# Swapping side chains in a minibinder against RimM

The target was ribosome maturation factor RimM from Anaeromyxobacter sp.

Target sequence: MARIRLGKVVRAVGLKGHLGVAGSEGALATVRRIALRREGEPEPPLQEVLEARPQGRLWAVRIEGVSDRTSAEAWVGAEVLALREDLPEAGEARHYWADLEGLPVVTVAGAAIGTVTGLYETGGVDVLVVTTEEGGEKLVPLAPYVEVDVAGRRVVVDPPEGLLD

Starting binder sequence: MNDEEMKRLYRALKRMKERNSDSHKELRDLIELLESKDVEVEIIPLDEPGESLILAKPKNPEDSDKLIVIYVNEMPSGSLDIRIYLAKRR

Predicted structure:
Amino acid sequence: MARIRLGKVVRAVGLKGHLGVAGSEGALATVRRIALRREGEPEPPLQEVLEARPQGRLWAVRIEGVSDRTSAEAWVGAEVLALREDLPEAGEARHYWADLEGLPVVTVAGAAIGTVTGLYETGGVDVLVVTTEEGGEKLVPLAPYVEVDVAGRRVVVDPPEGLLD
Amino acid sequence: MNDEEMKRLYRALKRMKERNSDSHKELRDLIELLESKDVEVEIIPLDEPGESLILAKPKNPEDSDKLIVIYVNEMPSGSLDIRIYLAKRR
């Protein structure tokens, strides 16, 4: 099952075990289960989310098994993961990184460009990192000339002149 | 440039934009600031004429996973709509 990174625990919040999670927008409001991955843990268990709410630019998240500040502080630095299947479908042309990672990128004419190896989430137009067969990296904005075909497992680009040079 | 240097550049670009009186001069000043730093700069067209991204990333990717993005769109008036973002690579 694919796991998607929702953010990172950056501090404990309050005294009841809330985790302050940075780097996430909105998904924490509805997700039922998360896993907390510390360095060196390959497959952390999924744990039930008991409460999640915005707190400044963080999310304050409480999970089963973490009920005081000391316990929450032990998780600072951990990545927050969820199963892709537990997340809502990406609406409105937004795309989860897990859906994009590793996809082949082709032109509308069928020519191979490369493979998606990174994503910059900007808050405006997101930018793909595409690694070519030659090993170079191209930055490809997720503009209307780019179609992400999740069902077909590929990204199709009708590139403006100069984009791929 | 490392993470702190990239963040400092982003803040400097934002401050420079806040002093605007002429959007075309503003864009020239932003580009000049980028070119004065150890970043790789690329300009990429978007779908509409006059709409583009200016991308600035560290020349050595090991130094930082940050990208500075300047969105530029020429409005019918001839003025530029300029927005500045800082992004992290996934």

Every structure here, and every gain, loss or tie in binding, was computed rather than measured.

## D47G and N73Y

With D47G and N73Y adopted, the binder was predicted to bind as before. Glycine at loop position 47 gave up contact with the target's P144, while Y73, on the third strand, formed a hydrogen bond to the target's K16. The two may have offset each other, and the start remained the running best.

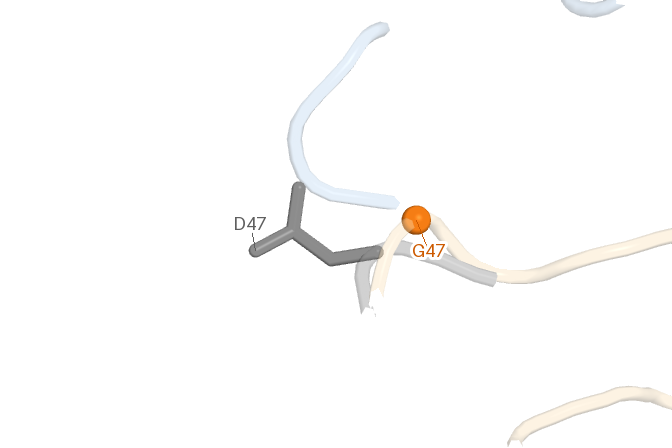
D47G, with no target residue near enough to draw; close-ups show old side chains in gray, new ones in orange and target residues in blue. Here and below, any dashes link polar atoms that lie close in one sampled model; the text goes by what most predictions agree on, which may be fewer bonds.

## N2S and Y10F

The design with N2S and Y10F was expected to bind as avidly as the running best. Neither position, one in the opening loop and one in the first helix, had a lasting target contact before or after, which probably explains the tie. Neither swap was kept.

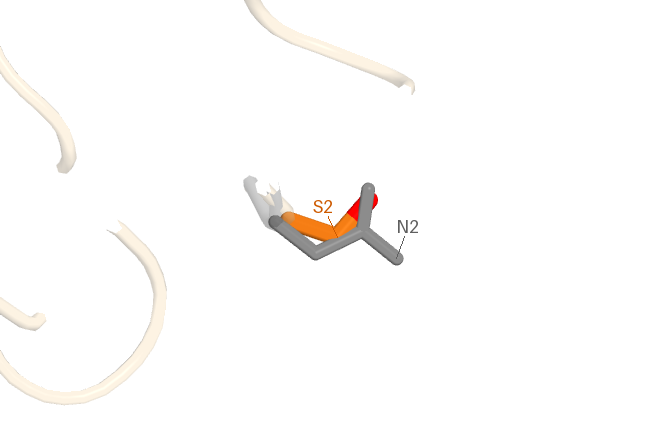
N2S, with no target residue in drawing range.

## D47I and Y85H

Taking on D47I and Y85H meant a predicted loss of binding. I47 lay against the target's P144 and Y145, and H85, on the fourth strand, hydrogen-bonded to the backbone of target T122. However, the binder's tail lost a hydrogen bond to target T117 and a salt bridge to target E121, perhaps outweighing those gains. Both swaps were dropped.

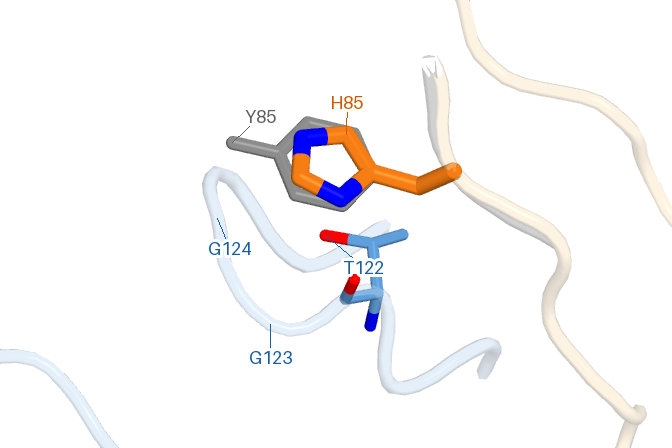
Y85H beside the target's T122, G123 and G124.

## L34V and S52L

Once L34V and S52L were in place, the modelled binder held the target far more loosely. Neither position, in the second helix and second strand respectively, steadily touched the target in either form. The contacts offered no clear explanation for so large a drop, and the pair was discarded.

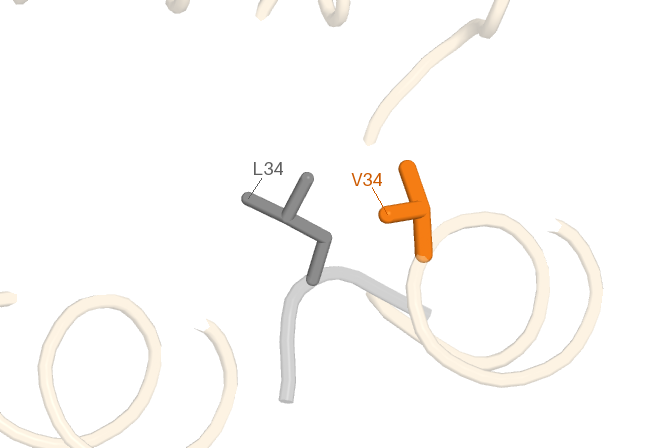
L34V, with no target residue close enough to show.

## I44K, Y71E and N73Y

The binder with I44K, Y71E and N73Y was expected to bind more avidly than the running best, and replaced it. On the first strand, I44 had rested against the target's L139, P141 and L163. Lysine still leaned on the first two and added hydrogen bonds to the backbones of L139 and L163. Its greasy stem and polar tip plausibly suit a hydrophobic patch edged with exposed backbone.

On the third strand, Y71 had made no steady contact, whereas E71 lay against target V125 and hydrogen-bonded to its backbone. Y73 only grazed that valine. The three swaps arrived together, so none could be credited alone.

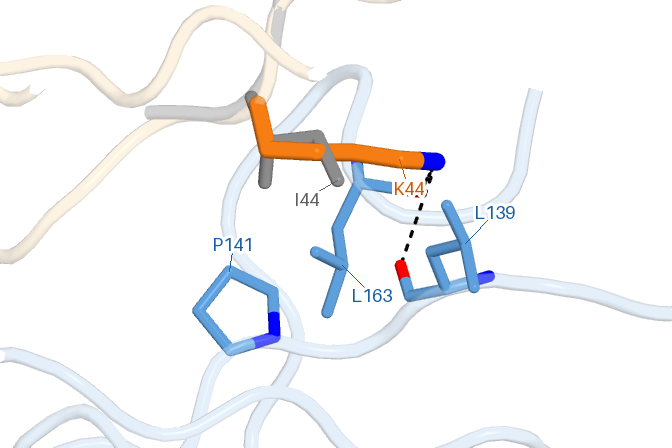
I44K with the target's L139, P141 and L163.

## K7E, L53V and R83E

Adding K7E, L53V and R83E brought a slight predicted loss of binding. On the second strand, L53 had nestled against the target's V125 and P141, which the shorter valine scarcely reached. That thinner contact may have outweighed a new salt bridge from E83, on the fourth strand, to target R11. Helix position 7 stayed off the interface, and all three swaps were left behind.

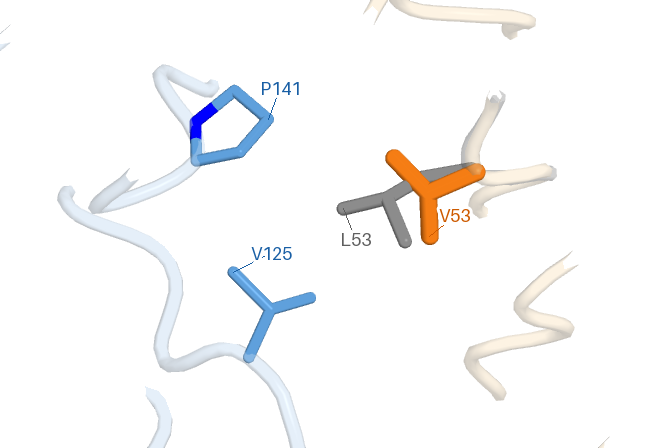
L53V next to the target's V125 and P141.

## D47Y, R83W and A87K

With D47Y, R83W and A87K adopted, the binder was predicted to bind more loosely. Y47 spread across the target's A22, G23, R57, A143 and P144, and W83 met target E79. On the fourth strand, K87 traded alanine's contact with target T122 for hydrogen bonds to the nearby backbone. The added bulk may have disturbed the existing fit, since K44 lost its bond to target L139 and L55 left target V127. The running best stood.

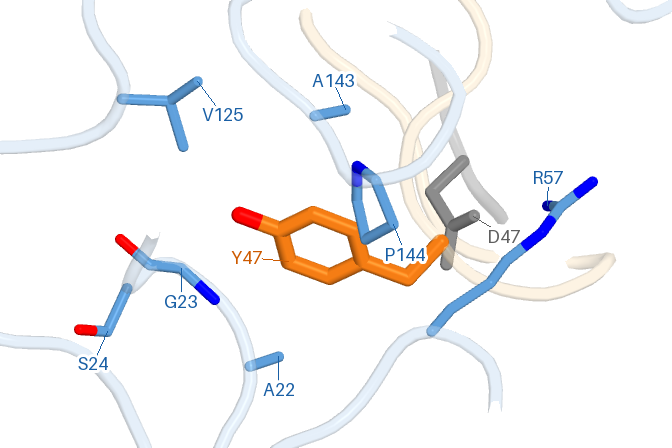
D47Y among target residues including A22, G23, R57, A143 and P144.

## D81Y and Y85Q

The design with D81Y and Y85Q was expected to bind less avidly than the running best. Fourth-strand position 81, previously idle, reached the target's R5, K8, V10 and A22. Q85 hydrogen-bonded to the backbone of target T122 but gave up tyrosine's broad contact with T122 through G124, and E71 came away from target V125. Covering that loop may matter more than reaching a new patch. Neither swap was kept.

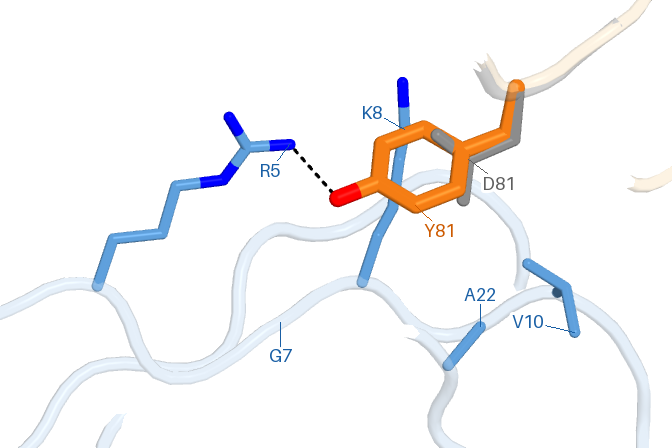
D81Y with the target's R5, G7, K8, V10 and A22.

## K44F and R90V

Taking on K44F and R90V produced a large computed loss of binding. F44 touched the target's P141 and L163 but could not make lysine's hydrogen bonds. At the binder's tail, V90 preserved the contact with target W97 and the backbone pairing with L119, but lost the salt bridge to E121. Either missing polar interaction could have contributed, and both positive residues stayed.

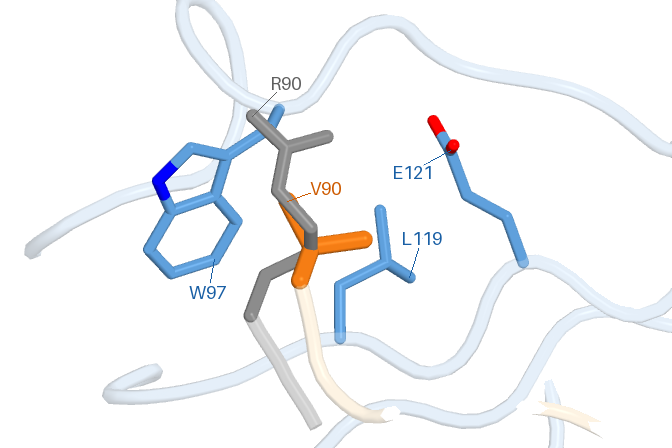
R90V beside the target's W97, L119 and E121.

## K57R and V69A

Once K57R and V69A were adopted, the modelled binder gripped more tightly and became the running best. On the binder's second strand, K57 had merely brushed target L139. Arginine lay along the target's Y120 and L139 and formed a salt bridge with E137, a plausible fit for its long reach and flat, charged head. On the third strand, A69 largely withdrew from target T122, though its share in the outcome was not isolated.

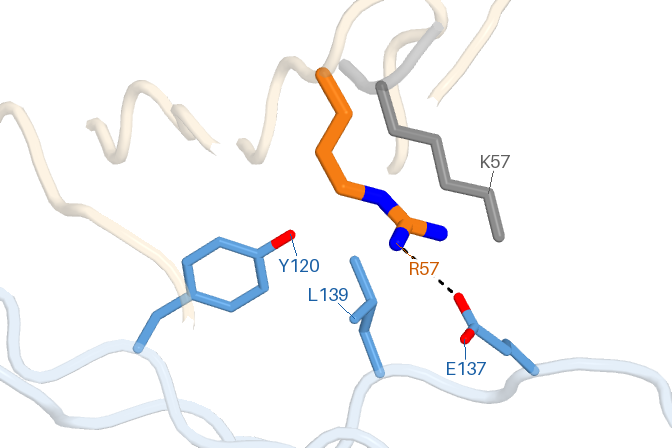
K57R with the target's Y120, E137 and L139.

## L55I and R89H

The binder with L55I and R89H was expected to bind less avidly than the running best. On the second strand, I55 kept leucine's contacts with the target's V127 and L139. In the tail, H89 still met target Y120 but lost V129 and the salt bridge to E137. Being shorter and mostly uncharged, histidine seemed the likelier cause. The design was set aside.

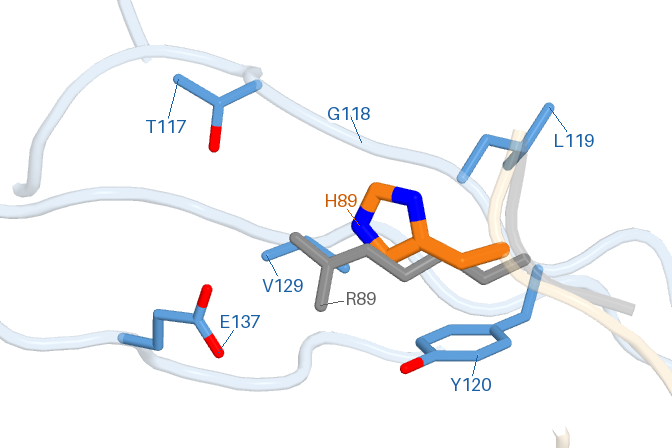
R89H near target residues including Y120, V129 and E137.

## E42I and L55I

Pairing E42I with L55I gave no change in predicted binding. First-strand position 42 only skimmed target L139 either way, and I55 again matched leucine's contacts. Neither was carried forward, but the tie strengthened the case against R89H in the previous design.

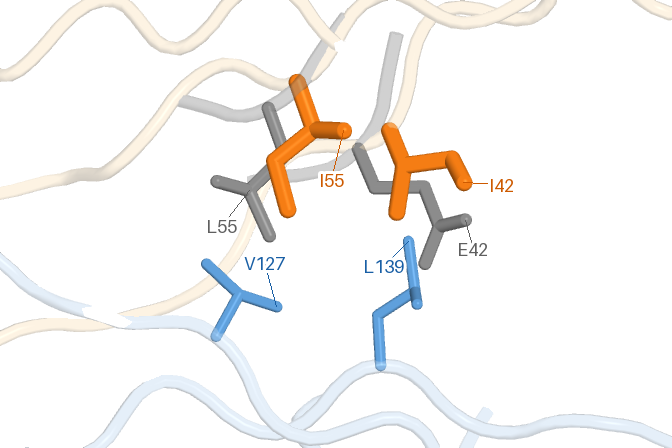
L55I and E42I beside the target's V127 and L139.

## D47W and R57M

With D47W and R57M in place, the binder was predicted to bind more loosely. Methionine held on to target L139 but lost arginine's contact with Y120 and its salt bridge to E137. W47 reached beyond target P144 to the target's E51, A52, R53 and V125, and the whole binder shifted. Either that movement or the lost charge pair might have been responsible, and both swaps were dropped.

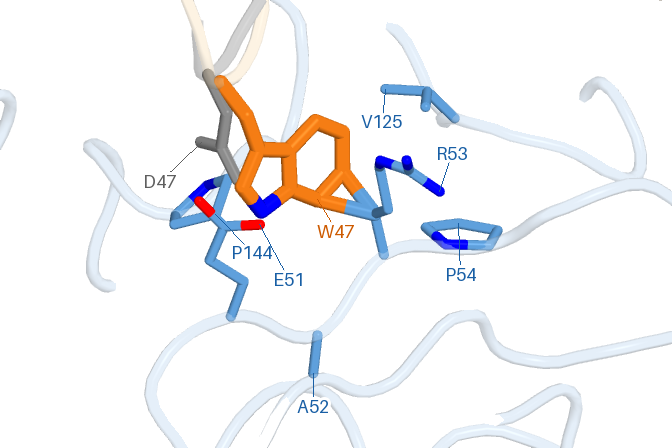
D47W among the target's E51 to P54, V125 and P144.

## P45T, E71L and R89H

The design with P45T, E71L and R89H was expected to bind less avidly than the running best. On the first strand, T45 kept its backbone bond to target Y145 but lost proline's fit against P160 and L163. L71 touched target V125 without glutamate's hydrogen bond, and H89 again lacked the bridge to target E137. Any of these could have mattered, and none was kept.

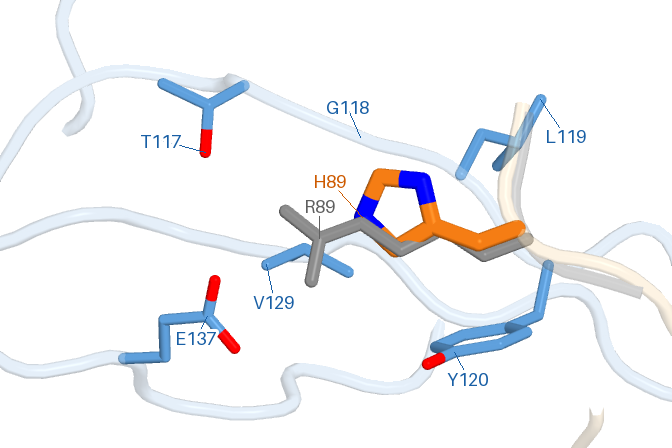
R89H with the target's T117 to Y120, V129 and E137.

## L46W and Y73D

Introducing L46W and Y73D led to a large predicted loss of binding. In its loop, L46 had touched only target V125, while tryptophan also reached G56, R57, P141, A143 and P144. D73 formed salt bridges with the target's R11 and R57. Meanwhile, the binder's own R57 slipped off target Y120, and E71 no longer rested on V125. The new contacts may have displaced more useful ones, and the design was discarded.

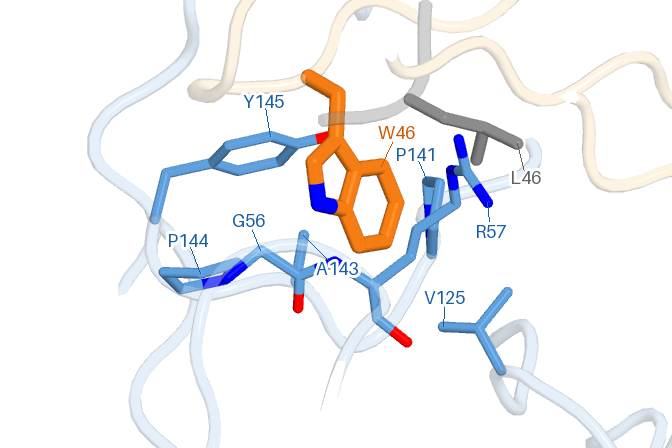
L46W amid target residues including G56, R57, V125, P141 and P144.

## E71D and Y85R

Once E71D and Y85R were made, the modelled binder held on more loosely. The shorter D71 left target V125 and its backbone, pairing with the target's R57 instead. R85 covered the same target loop as tyrosine, T122 through G124, so the changed contacts pointed tentatively to position 71. The running best was unchanged.

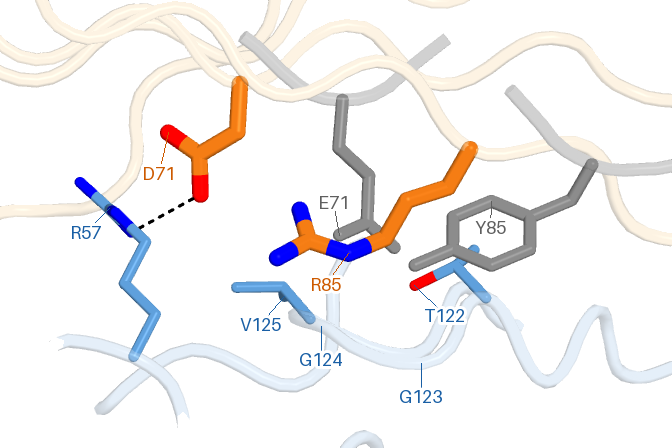
Y85R and E71D with the target's R57 and T122 to V125.

## N20A and D47G

The binder with N20A and D47G was expected to bind slightly more avidly, and became the running best. Loop position 20 had no steady target contact either way, and G47 exchanged target P144 for a glancing touch on Y145. The contacts did not explain the gain, and D47G had earlier been part of a tie.

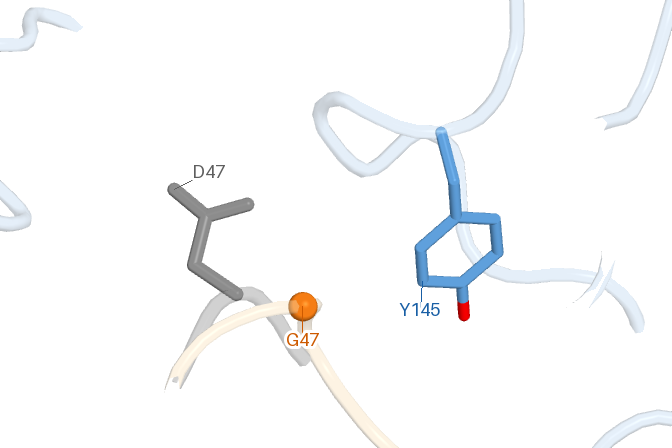
D47G near the target's Y145.

## R19K and Y85R

Taking on R19K and Y85R left predicted binding unchanged. Position 19, in the first helix, stayed off the target, and R85 lay along the target's T122 through G124 as tyrosine had. Neither swap was kept, but the result suggested that E71D had been the costly half of the earlier pair.

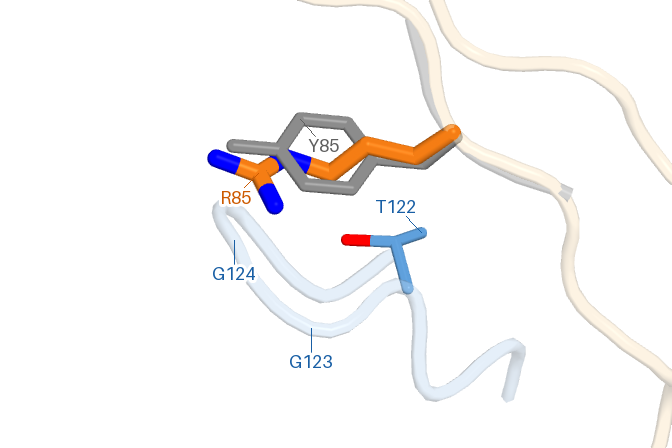
Y85R alongside the target's T122, G123 and G124.

## P45F and Y85Q

With P45F and Y85Q adopted, the binder was predicted to bind more loosely. F45 retained the target's Y145 and P160 but lost L163, while Q85 touched target T122 without covering G123 and G124. Glycines leave their backbone exposed, which may favor a broad, flat partner over glutamine. Both swaps were dropped.

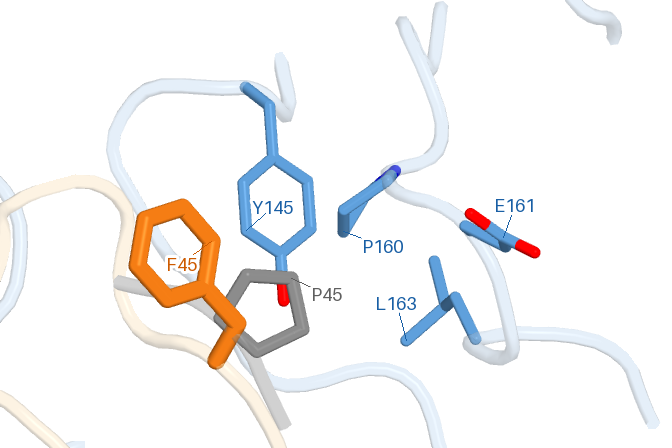
P45F with the target's Y145, P160, E161 and L163.

## What RimM wants from a binder

The best design overall carried N20A, I44K, D47G, K57R, V69A, Y71E and N73Y. It was predicted to bind far better than the start, with a confidently modelled interface.

Final sequence: MNDEEMKRLYRALKRMKERASDSHKELRDLIELLESKDVEVEIKPLGEPGESLILARPKNPEDSDKLIAIEVYEMPSGSLDIRIYLAKRR

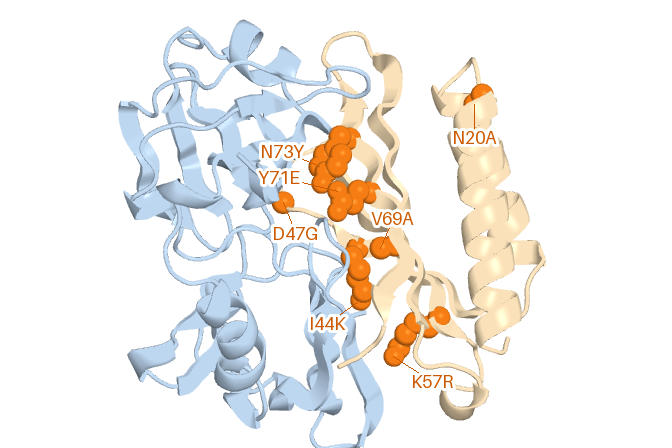
The final complex, with the target in pale blue, the binder in pale orange and side chains that differ from the start as orange spheres.

The predictions favored a hydrophobic center ringed by long polar side chains, though swaps came in groups and each position's role remains an inference. In the center, the binder's L53 and L55 covered the target's V127, L139 and P141, with isoleucine tolerated at 55. P45 fitted against target P160 and L163, and L67 and A87 met target Y120.

Around that center, the models favored lysine at 44 and glutamate at 71 to reach the target's backbone, arginines at 57 and 89 to pair with target E137, and arginine at 90 to pair with target E121. Position 85 suited tyrosine or arginine, either of which could lie along the target's T122 through G124.

The predictions went against designs that removed those charges, shortened L53 or E71, replaced P45, or put bulky residues at 46 or 47, even when they gained contacts elsewhere. They also argued for caution away from the interface, where L34V with S52L caused a large computed loss.